# Fitting a minibinder to an S-protein homolog

A surface that mixes exposed aromatic and aliphatic groups with charged side chains poses an awkward problem: a binder must cover the greasy parts without leaving polar groups stranded away from water. Here that surface belonged to an S-protein homolog from Amygdaloideae, and the binder had 92 residues. All structures and outcomes described here were computed, and none was measured.

Target sequence: MSPPIRNVVMALLVVLLITSTEADVQIPRTKRVRITNSLASLVDMKVHCKSGAHDLGEQIVRPTESYEFRFKTNFLGTTLFFCSFQWGNEFHYFDVYKNGRDDCSKCFWTIVENGPCLYGVQGVCHQWNKN

Starting binder: DIDDIEISDANMFIDILVLMAKAAIATGEEEIAKELLKKAIKKLKKRKEDPEPQKRYVISIYKILLKLAKKLKDSDELIKEIEKEIEELKKQ

Predicted starting complex, target first:
């Protein structure tokens, strides 16, 4: 059996075996992340989000406005979206979606100078990631 | 608007390689599993280094590969290679 044909057969066998033997494969779920500029200083916030495979590009989020994106989680349970946040002389990182930490389907973050707070859940605020 | 962000071909390849390695381990095809892990490592090595959050994603995949490698007989060299890659990423 040639290598290309063997690879196809293995892929078909993997699909069959995954349904019968692997319990820790995760079904992809659509998630939504929204980032709202709630800086008290009322300045523009530059946001740049990346995952392991995607660079979403730089976005300028004006005061009170939001930036939102959607994605599907991966089969391995390793989905991570991390962003940089810039305004004035401030530069910060934060993980806006991290499998295991987050179980929201609508992960809406309100950004203040001290860190991001998850909208709709009072008292759930995070510190910025250490640089 | 856009409801989904499509996973890139590079990530799709890594996910598939890991799933196939899990299946090969479950069916006792240990040499196939080792080859699939080696291919996944090669893919991860080609990625450029980025800010610390990006490195955390690559490290998380290496940790999955390490768990799978530990299930295989005569895999000490593979385990050492994965541990070395994790350590090198942490030093950057």
């Amino acid at each position: 059996m040639s290598p290309p044909i063997r690879n196809v057969v293995m892929a078909l066998l993997v699909v069959l075996l995954i349904t019968s033997t692997e319990a820790d494969v995760q079904i992809p779920r659509t998630k939504r992340v929204r980032i709202t500029n709630s800086l008290a200083s009322l300045v523009d916030m530059k946001v740049h989000c990346k995952s392991g495979a995607h660079d979403l590009g730089e976005q300028i989020v004006r005061p009170t406005e939001s930036y939102e994106f959607r994605f599907k989680t991966n089969f391995l349970g390793t989905t991570l979206f991390f962003c940089s946040f810039q305004w004035g002389n401030e530069f910060h990182y934060f993980d806006v979606y991290k499998n295991g930490r987050d179980d929201c389907s609508k992960c809406f973050w309100t950004i203040v100078e001290n860190g991001p707070c998850l909208y709709g859940v009072q008292g759930v605020c995070h510190q910025w990631n250490k640089n | 608007d856009i409801d989904d962000i499509e996973i890139s071909d590079a990530n799709m390849f890594i996910d598939i390689l890991v799933l196939m390695a899990k299946a090969a381990i479950a069916t006792g095809e240990e040499e196939i599993a080792k080859e699939l892990l080696k291919k996944a490592i090669k893919k991860l090595k080609k990625r450029k280094e980025d800010p610390e959050p990006q490195k955390r994603y690559v490290i998380s995949i290496y940790k999955i590969l390490l768990k799978l490698a530990k299930k295989l007989k005569d895999s000490d060299e593979l385990i050492k290679e994965i541990e070395k890659e994790i350590e090198e990423l942490k030093k950057q």

At the start, the binder's N-terminal loop met the target strand at R70, its first helix lay against target F75 and L76, and its third helix reached target T78 and F82. Each step edited the working design, meaning the best so far, and was compared with it.

## Step 1: I7R

In short, I7R was predicted to weaken binding. Binder I7, in the N-terminal loop, had grazed target H54, whereas the arginine variant could not be placed reliably. A long, charged side chain may have been a poor substitute for a compact hydrocarbon. The edit was dropped.

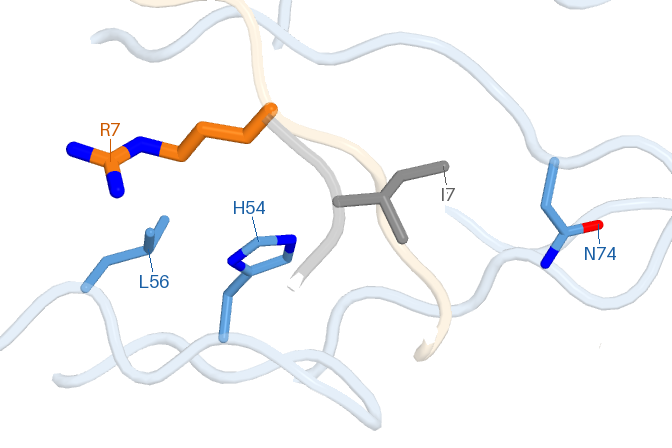
I7R near target H54, L56 and N74, with the variant laid onto the earlier pose, the old side chain gray, the new one orange and target residues blue. In every panel, a dashed line is a polar contact in that particular model; the text follows the consensus of the predictions, so the two can differ.

## Step 2: P51V

The binder bearing P51V was predicted to engage the target more tightly than the working design. In the loop before the third helix, proline had only brushed target K50. Valine rested on target F82, plausibly shielding the ring from water, and binder E6 gained a hydrogen bond to target T30. The edit was kept.

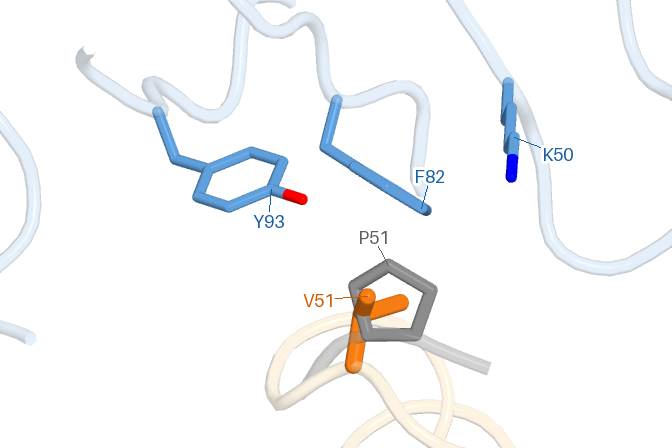
P51V with target K50, F82 and Y93.

## Step 3: E6R

Predicted binding under E6R was impaired. The loop glutamate had hydrogen-bonded to target T30, lain against target F71 and K72, and formed a salt bridge with that lysine. Arginine merely skimmed target R70. A positive charge near two basic residues was probably unfavorable, and E6 stayed.

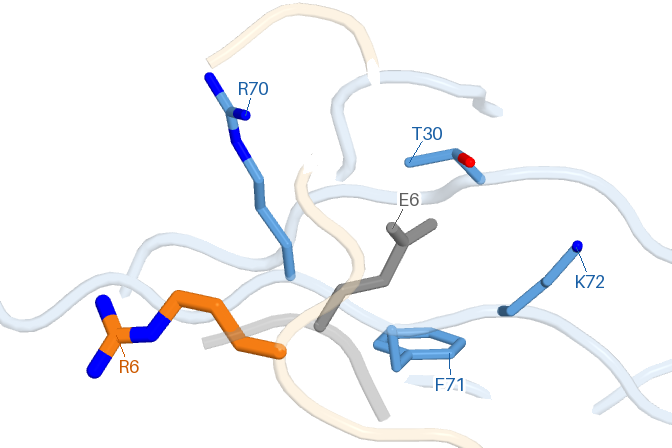
E6R with target T30, R70, F71 and K72.

## Step 4: L19M

According to the prediction, the L19M variant bound less well than the working design. Leucine in the first helix had nestled against target V25 and F75; methionine yielded no dependable binding geometry. Both are hydrophobic, so leucine's branched shape may have mattered. The edit was discarded.

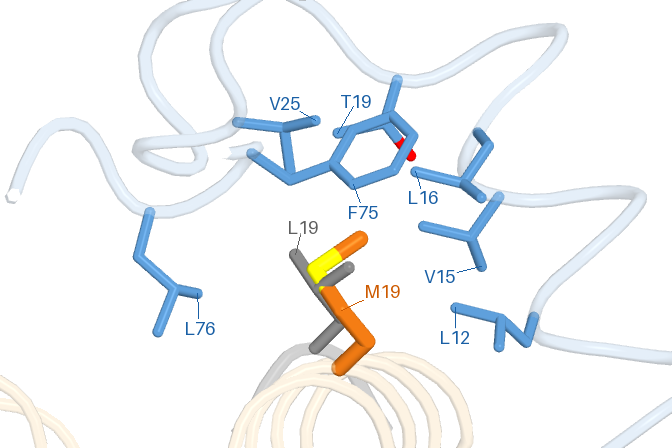
L19M with target residues including V25, F75 and L76.

## Step 5: K22M

Predicted affinity for the K22M variant went up. Lysine, in the first helix, had made only glancing contact with target D24 and V25. Methionine settled against V25, where an uncharged chain presumably suited the hydrocarbon better. Binder D9 also gained a hydrogen bond to target N74. The edit joined P51V in the working design.

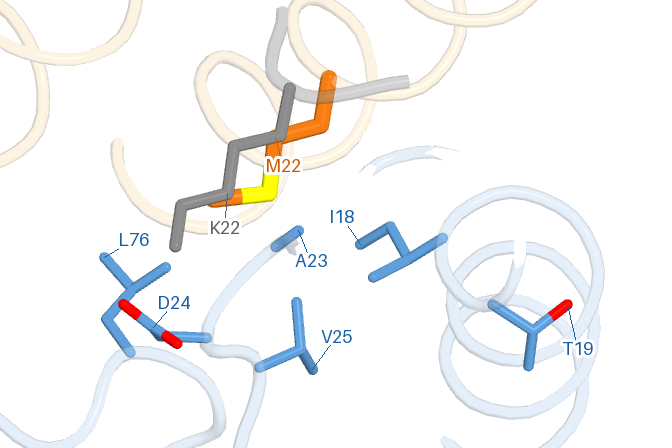
K22M with target residues including D24, V25 and L76.

## Step 6: S8K

The model marked S8K as strongly affinity-reducing. The backbone of this loop serine had hydrogen-bonded to target H54, but lysine held no lasting contact. Binder E6 and D9 also lost their hydrogen bonds to target T30 and N74, suggesting that the larger residue unsettled the whole loop. Serine stayed.

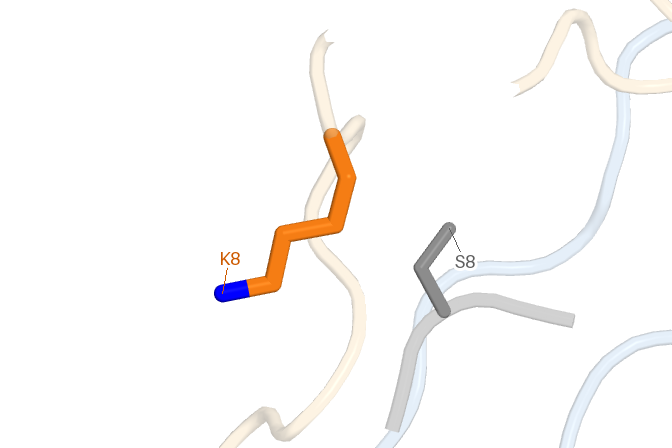
S8K, with the old binder laid onto the new pose and no target residue close enough to draw.

## Step 7: A26E

For A26E, the predicted result was little change in binding. Neither alanine nor glutamate at this first-helix position touched the target consistently. New contacts elsewhere, including binder L19 against target L76, brought no evident benefit, and the edit was not adopted.

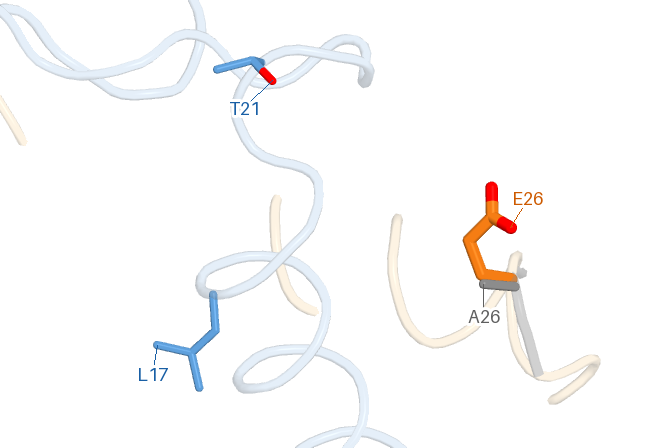
A26E with target L17 and T21.

## Step 8: P53F and Q54L

The binder bearing P53F and Q54L was predicted to hold the target far less tightly. Both original residues, early in the third helix, had rested on target F82. Phenylalanine spread across target K50, S51, G52, L80 and F82, but leucine lost glutamine's hydrogen bond to the target S51 backbone and only grazed target G52. Binder V51 also left F82. Crowding was a possible cause, although neither edit could be blamed alone. Both were dropped.

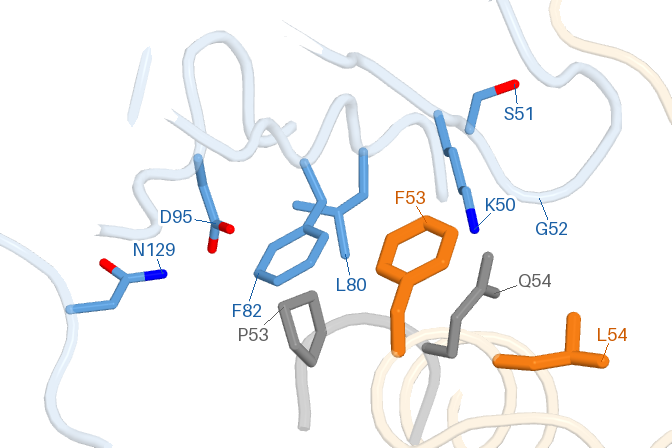
P53F and Q54L with target residues including S51, G52, L80 and F82.

## Step 9: A26N

Modelled binding under A26N was essentially preserved. Alanine had lacked a stable partner, and asparagine just brushed target L16, apparently too little to matter. Alanine remained.

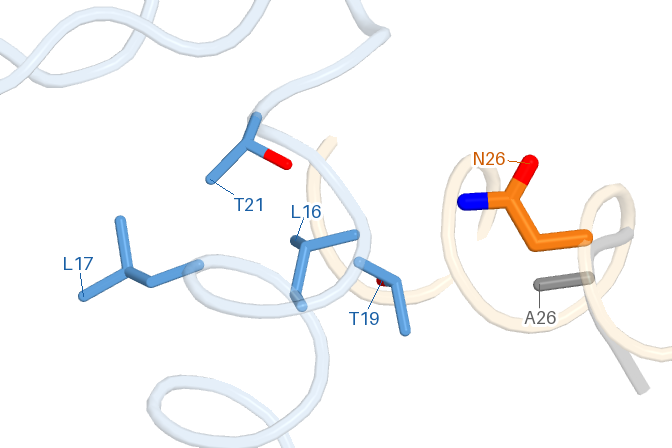
A26N with target L16, L17, T19 and T21.

## Step 10: D15N

According to the prediction, the D15N variant bound much worse than the working design. Aspartate in the first helix had lain against target L76; with asparagine, no trustworthy arrangement emerged. The two are nearly the same size, so charge or hydrogen-bonding character probably mattered, though the L76 contact did not explain why. The edit was discarded.

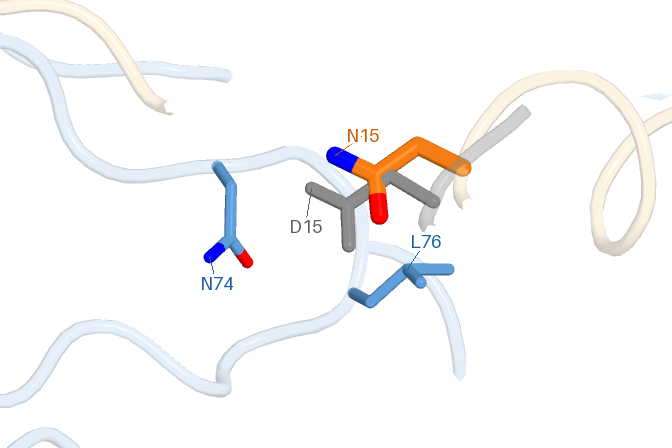
D15N with target N74 and L76.

## Step 11: I64V

Predicted affinity for the I64V variant stayed about the same. Isoleucine in the third helix had leaned on target L76, while the shorter valine only skimmed target L76 and T78. Binder I7 gained contact with target F81. Position 64 seemed to tolerate looser packing, but the edit was not carried forward.

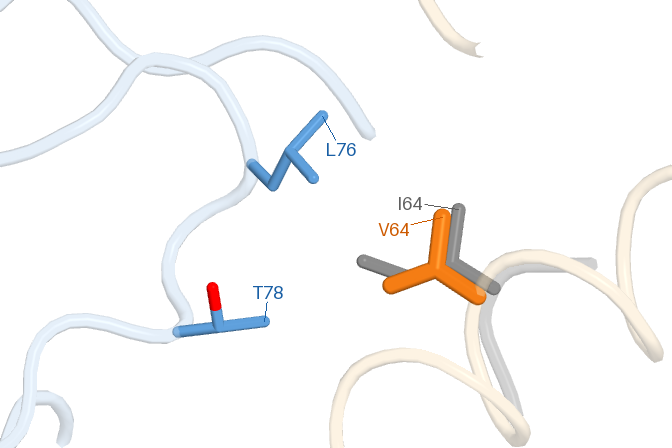
I64V with target L76 and T78.

## Step 12: M22F and Q54F

The model classed M22F with Q54F as roughly affinity-neutral. F22 kept methionine's contact with target V25 and added target D24. F54 lay on target G52 and F82, without glutamine's hydrogen bond to target S51. Elsewhere, binder E6 gained a salt bridge to target R70 and binder Y57 left target T78. Gains and losses may have cancelled, and neither edit was kept.

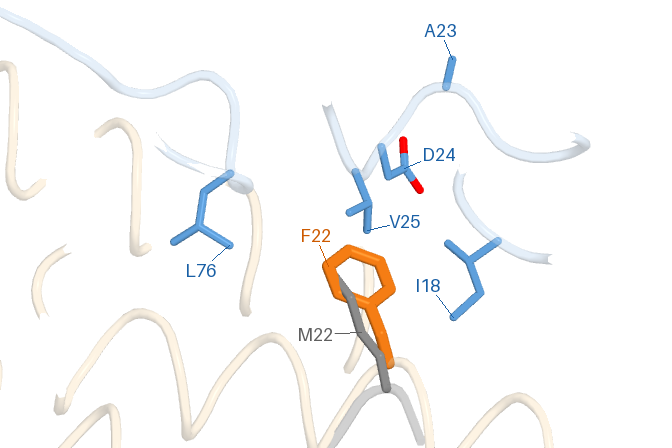
M22F with target residues including D24, V25 and L76.

## Step 13: A26K and I32E

In brief, A26K with I32E was predicted to strengthen binding. Lysine reached target S20, perhaps helped by its length, where alanine had held no regular contact. Position 32, in the second helix, had no consistent target partner before or after. Binder D9, A10 and M12 gained packing against target N74, F75 and A53, respectively. Neither edit was tested alone, so the credit belonged to the pair, and both were kept.

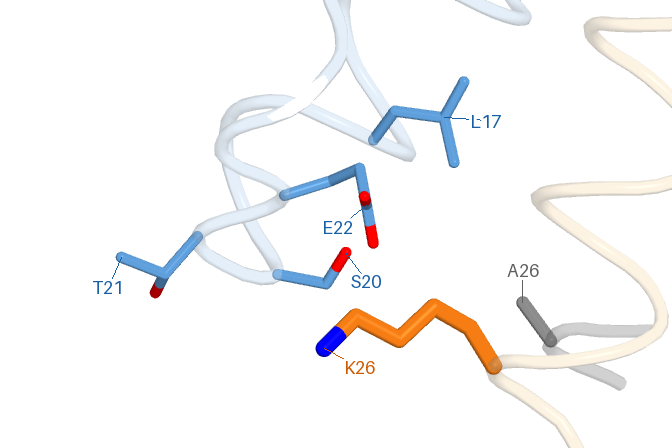
A26K with target L17, S20, T21 and E22.

## Step 14: N11Y

The binder bearing N11Y was expected to engage the target much more weakly. The loop asparagine had hydrogen-bonded to target H54; tyrosine instead pressed against target G52 and A53. Binder E6, I7 and D9 lost contacts with target F71, F69 and N74, respectively, suggesting that the bulky ring displaced the loop. The edit was dropped.

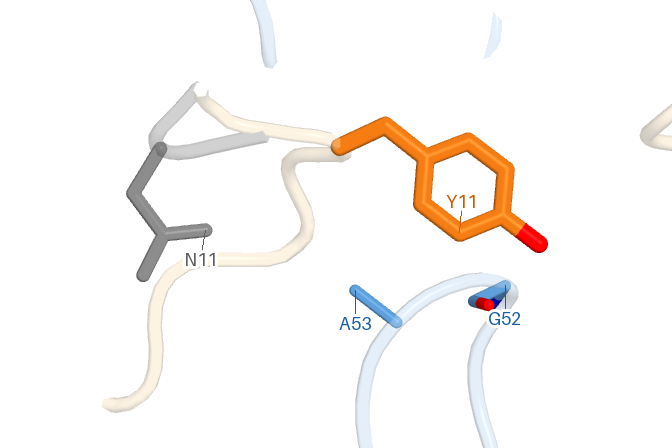
N11Y with target G52 and A53, the old binder laid onto the new pose.

## Step 15: D15E

Computed binding under D15E was impaired. Glutamate extended aspartate's contact with target L76 to target N74 and F75, but the binder shifted, and its A10, M12 and Q54 lost their packing on target F75, A53 and F82. Together with D15N, this suggested that both length and charge mattered here. Aspartate stayed.

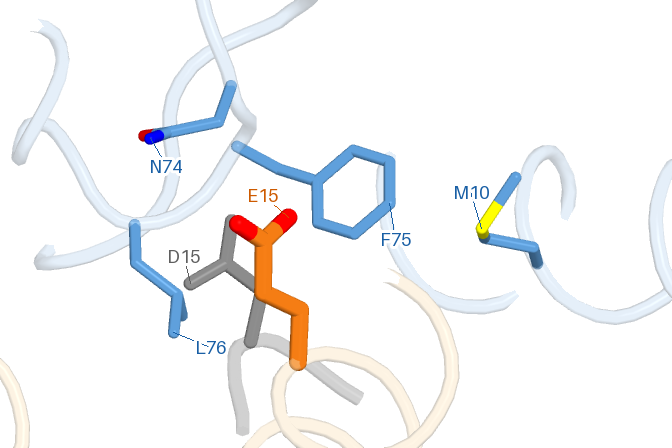
D15E with target M10, N74, F75 and L76.

## Step 16: I7K and A10P

According to the prediction, the variant with I7K and A10P bound far worse. Binder I7 had nestled among target H54, L56, F69 and F71, with backbone hydrogen bonds to target R70 and K72. Binder A10 had touched target N74 and F75. Neither replacement held a contact, and the binder moved. Lysine plausibly disfavored the hydrophobic cluster, echoing I7R, but proline could also have distorted the loop. Both were discarded.

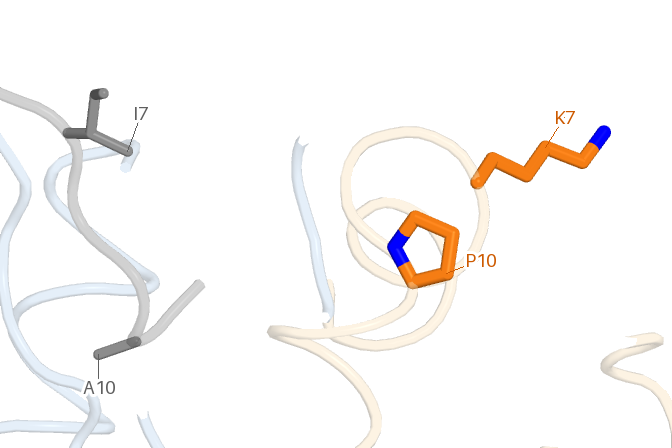
I7K and A10P, with the old binder laid onto the new pose and no target residue near enough to draw.

## Step 17: I61E and K71Y

Predicted affinity went down with I61E and K71Y, both in the third helix. Glutamate packed against and hydrogen-bonded to target T78, which isoleucine had only grazed. Tyrosine, however, lost lysine's salt bridges to target E22 and D24, and binder L19 left target L76. Those losses may have outweighed the new bond, though the edits were not separated. Neither was kept.

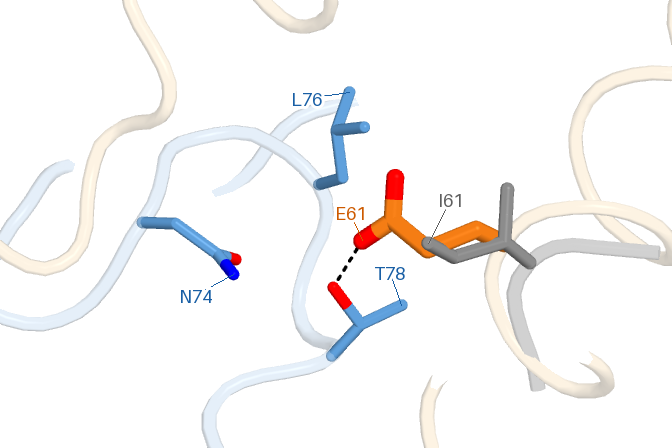
I61E with target N74, L76 and T78.

## Step 18: E6D

The model rated E6D as about affinity-neutral. Aspartate gave up glutamate's contacts with target T30, F71 and K72, and only brushed target R70. Arginine had lost the same contacts and fared worse, so charge probably mattered more here than exact fit. Glutamate remained.

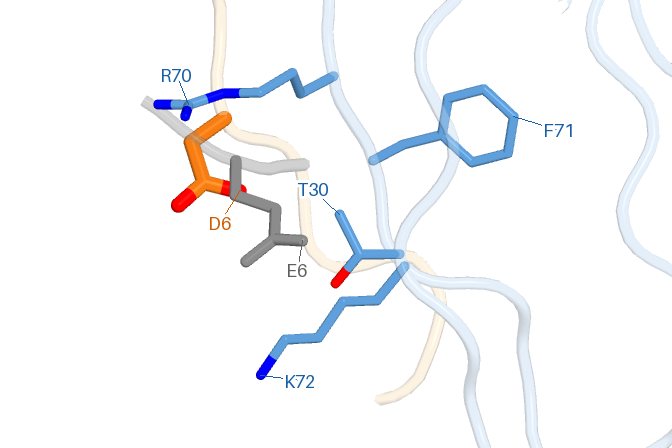
E6D with target T30, R70, F71 and K72.

## Step 19: Q54M

Put briefly, Q54M was predicted to improve binding. Methionine surrendered glutamine's hydrogen bond to the target S51 backbone but lay across target S51, G52 and F82. Its flexible, nonpolar chain may have fitted this surface well. Leucine and phenylalanine had been tried only alongside other edits, so they offered no clean comparison. The edit was kept.

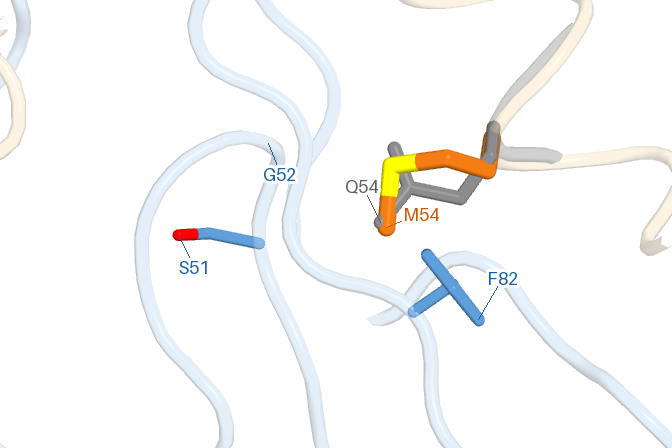
Q54M with target S51, G52 and F82.

## The resulting design

The best design carried K22M, A26K, I32E, P51V and Q54M. It was predicted to bind far better than the starting binder, with a confidently modelled interface.

Final binder: DIDDIEISDANMFIDILVLMAMAAIKTGEEEEAKELLKKAIKKLKKRKEDVEPMKRYVISIYKILLKLAKKLKDSDELIKEIEKEIEELKKQ

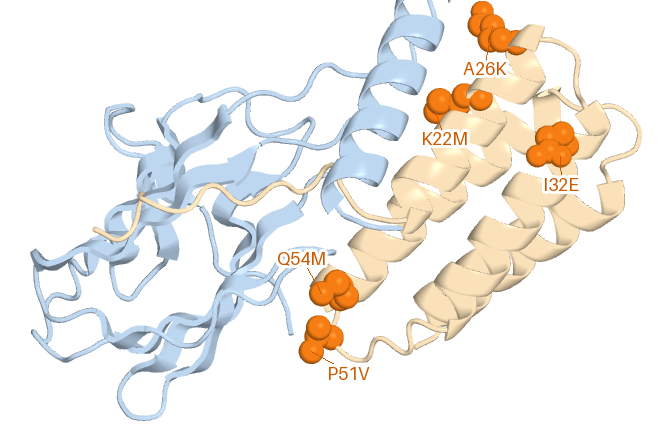
The final complex, with the target pale blue, the binder pale orange and the side chains that differ from the start as orange spheres.

## What this target wants from a binder

The predictions favored a binder loop paired through its backbone with target R70 and K72. In that loop, they favored an acid at position 6, hydrophobic I7 against target F69 and F71, and D9 hydrogen-bonding to target S51, N74 and T79. Small residues at 8 and 10 and asparagine at 11 accompanied this arrangement.

Around target F75 and L76, the predictions favored binder D15 and L19, where even conservative replacements fared worse. Around target F82, they favored nonpolar V51 and M54, with P53 retained. Methionine also suited binder position 22, although its partner changed from target V25 to L17 in the final model, leaving that contact less certain. Binder K26 and K71 paired with target E22, and binder K67 with target D24, but none of these lysines was tested alone.

The changes to avoid, by these predictions, were positive charge at binder positions 6 to 8, a bulky ring at 11, and added local contacts that came at the expense of the rest of the interface.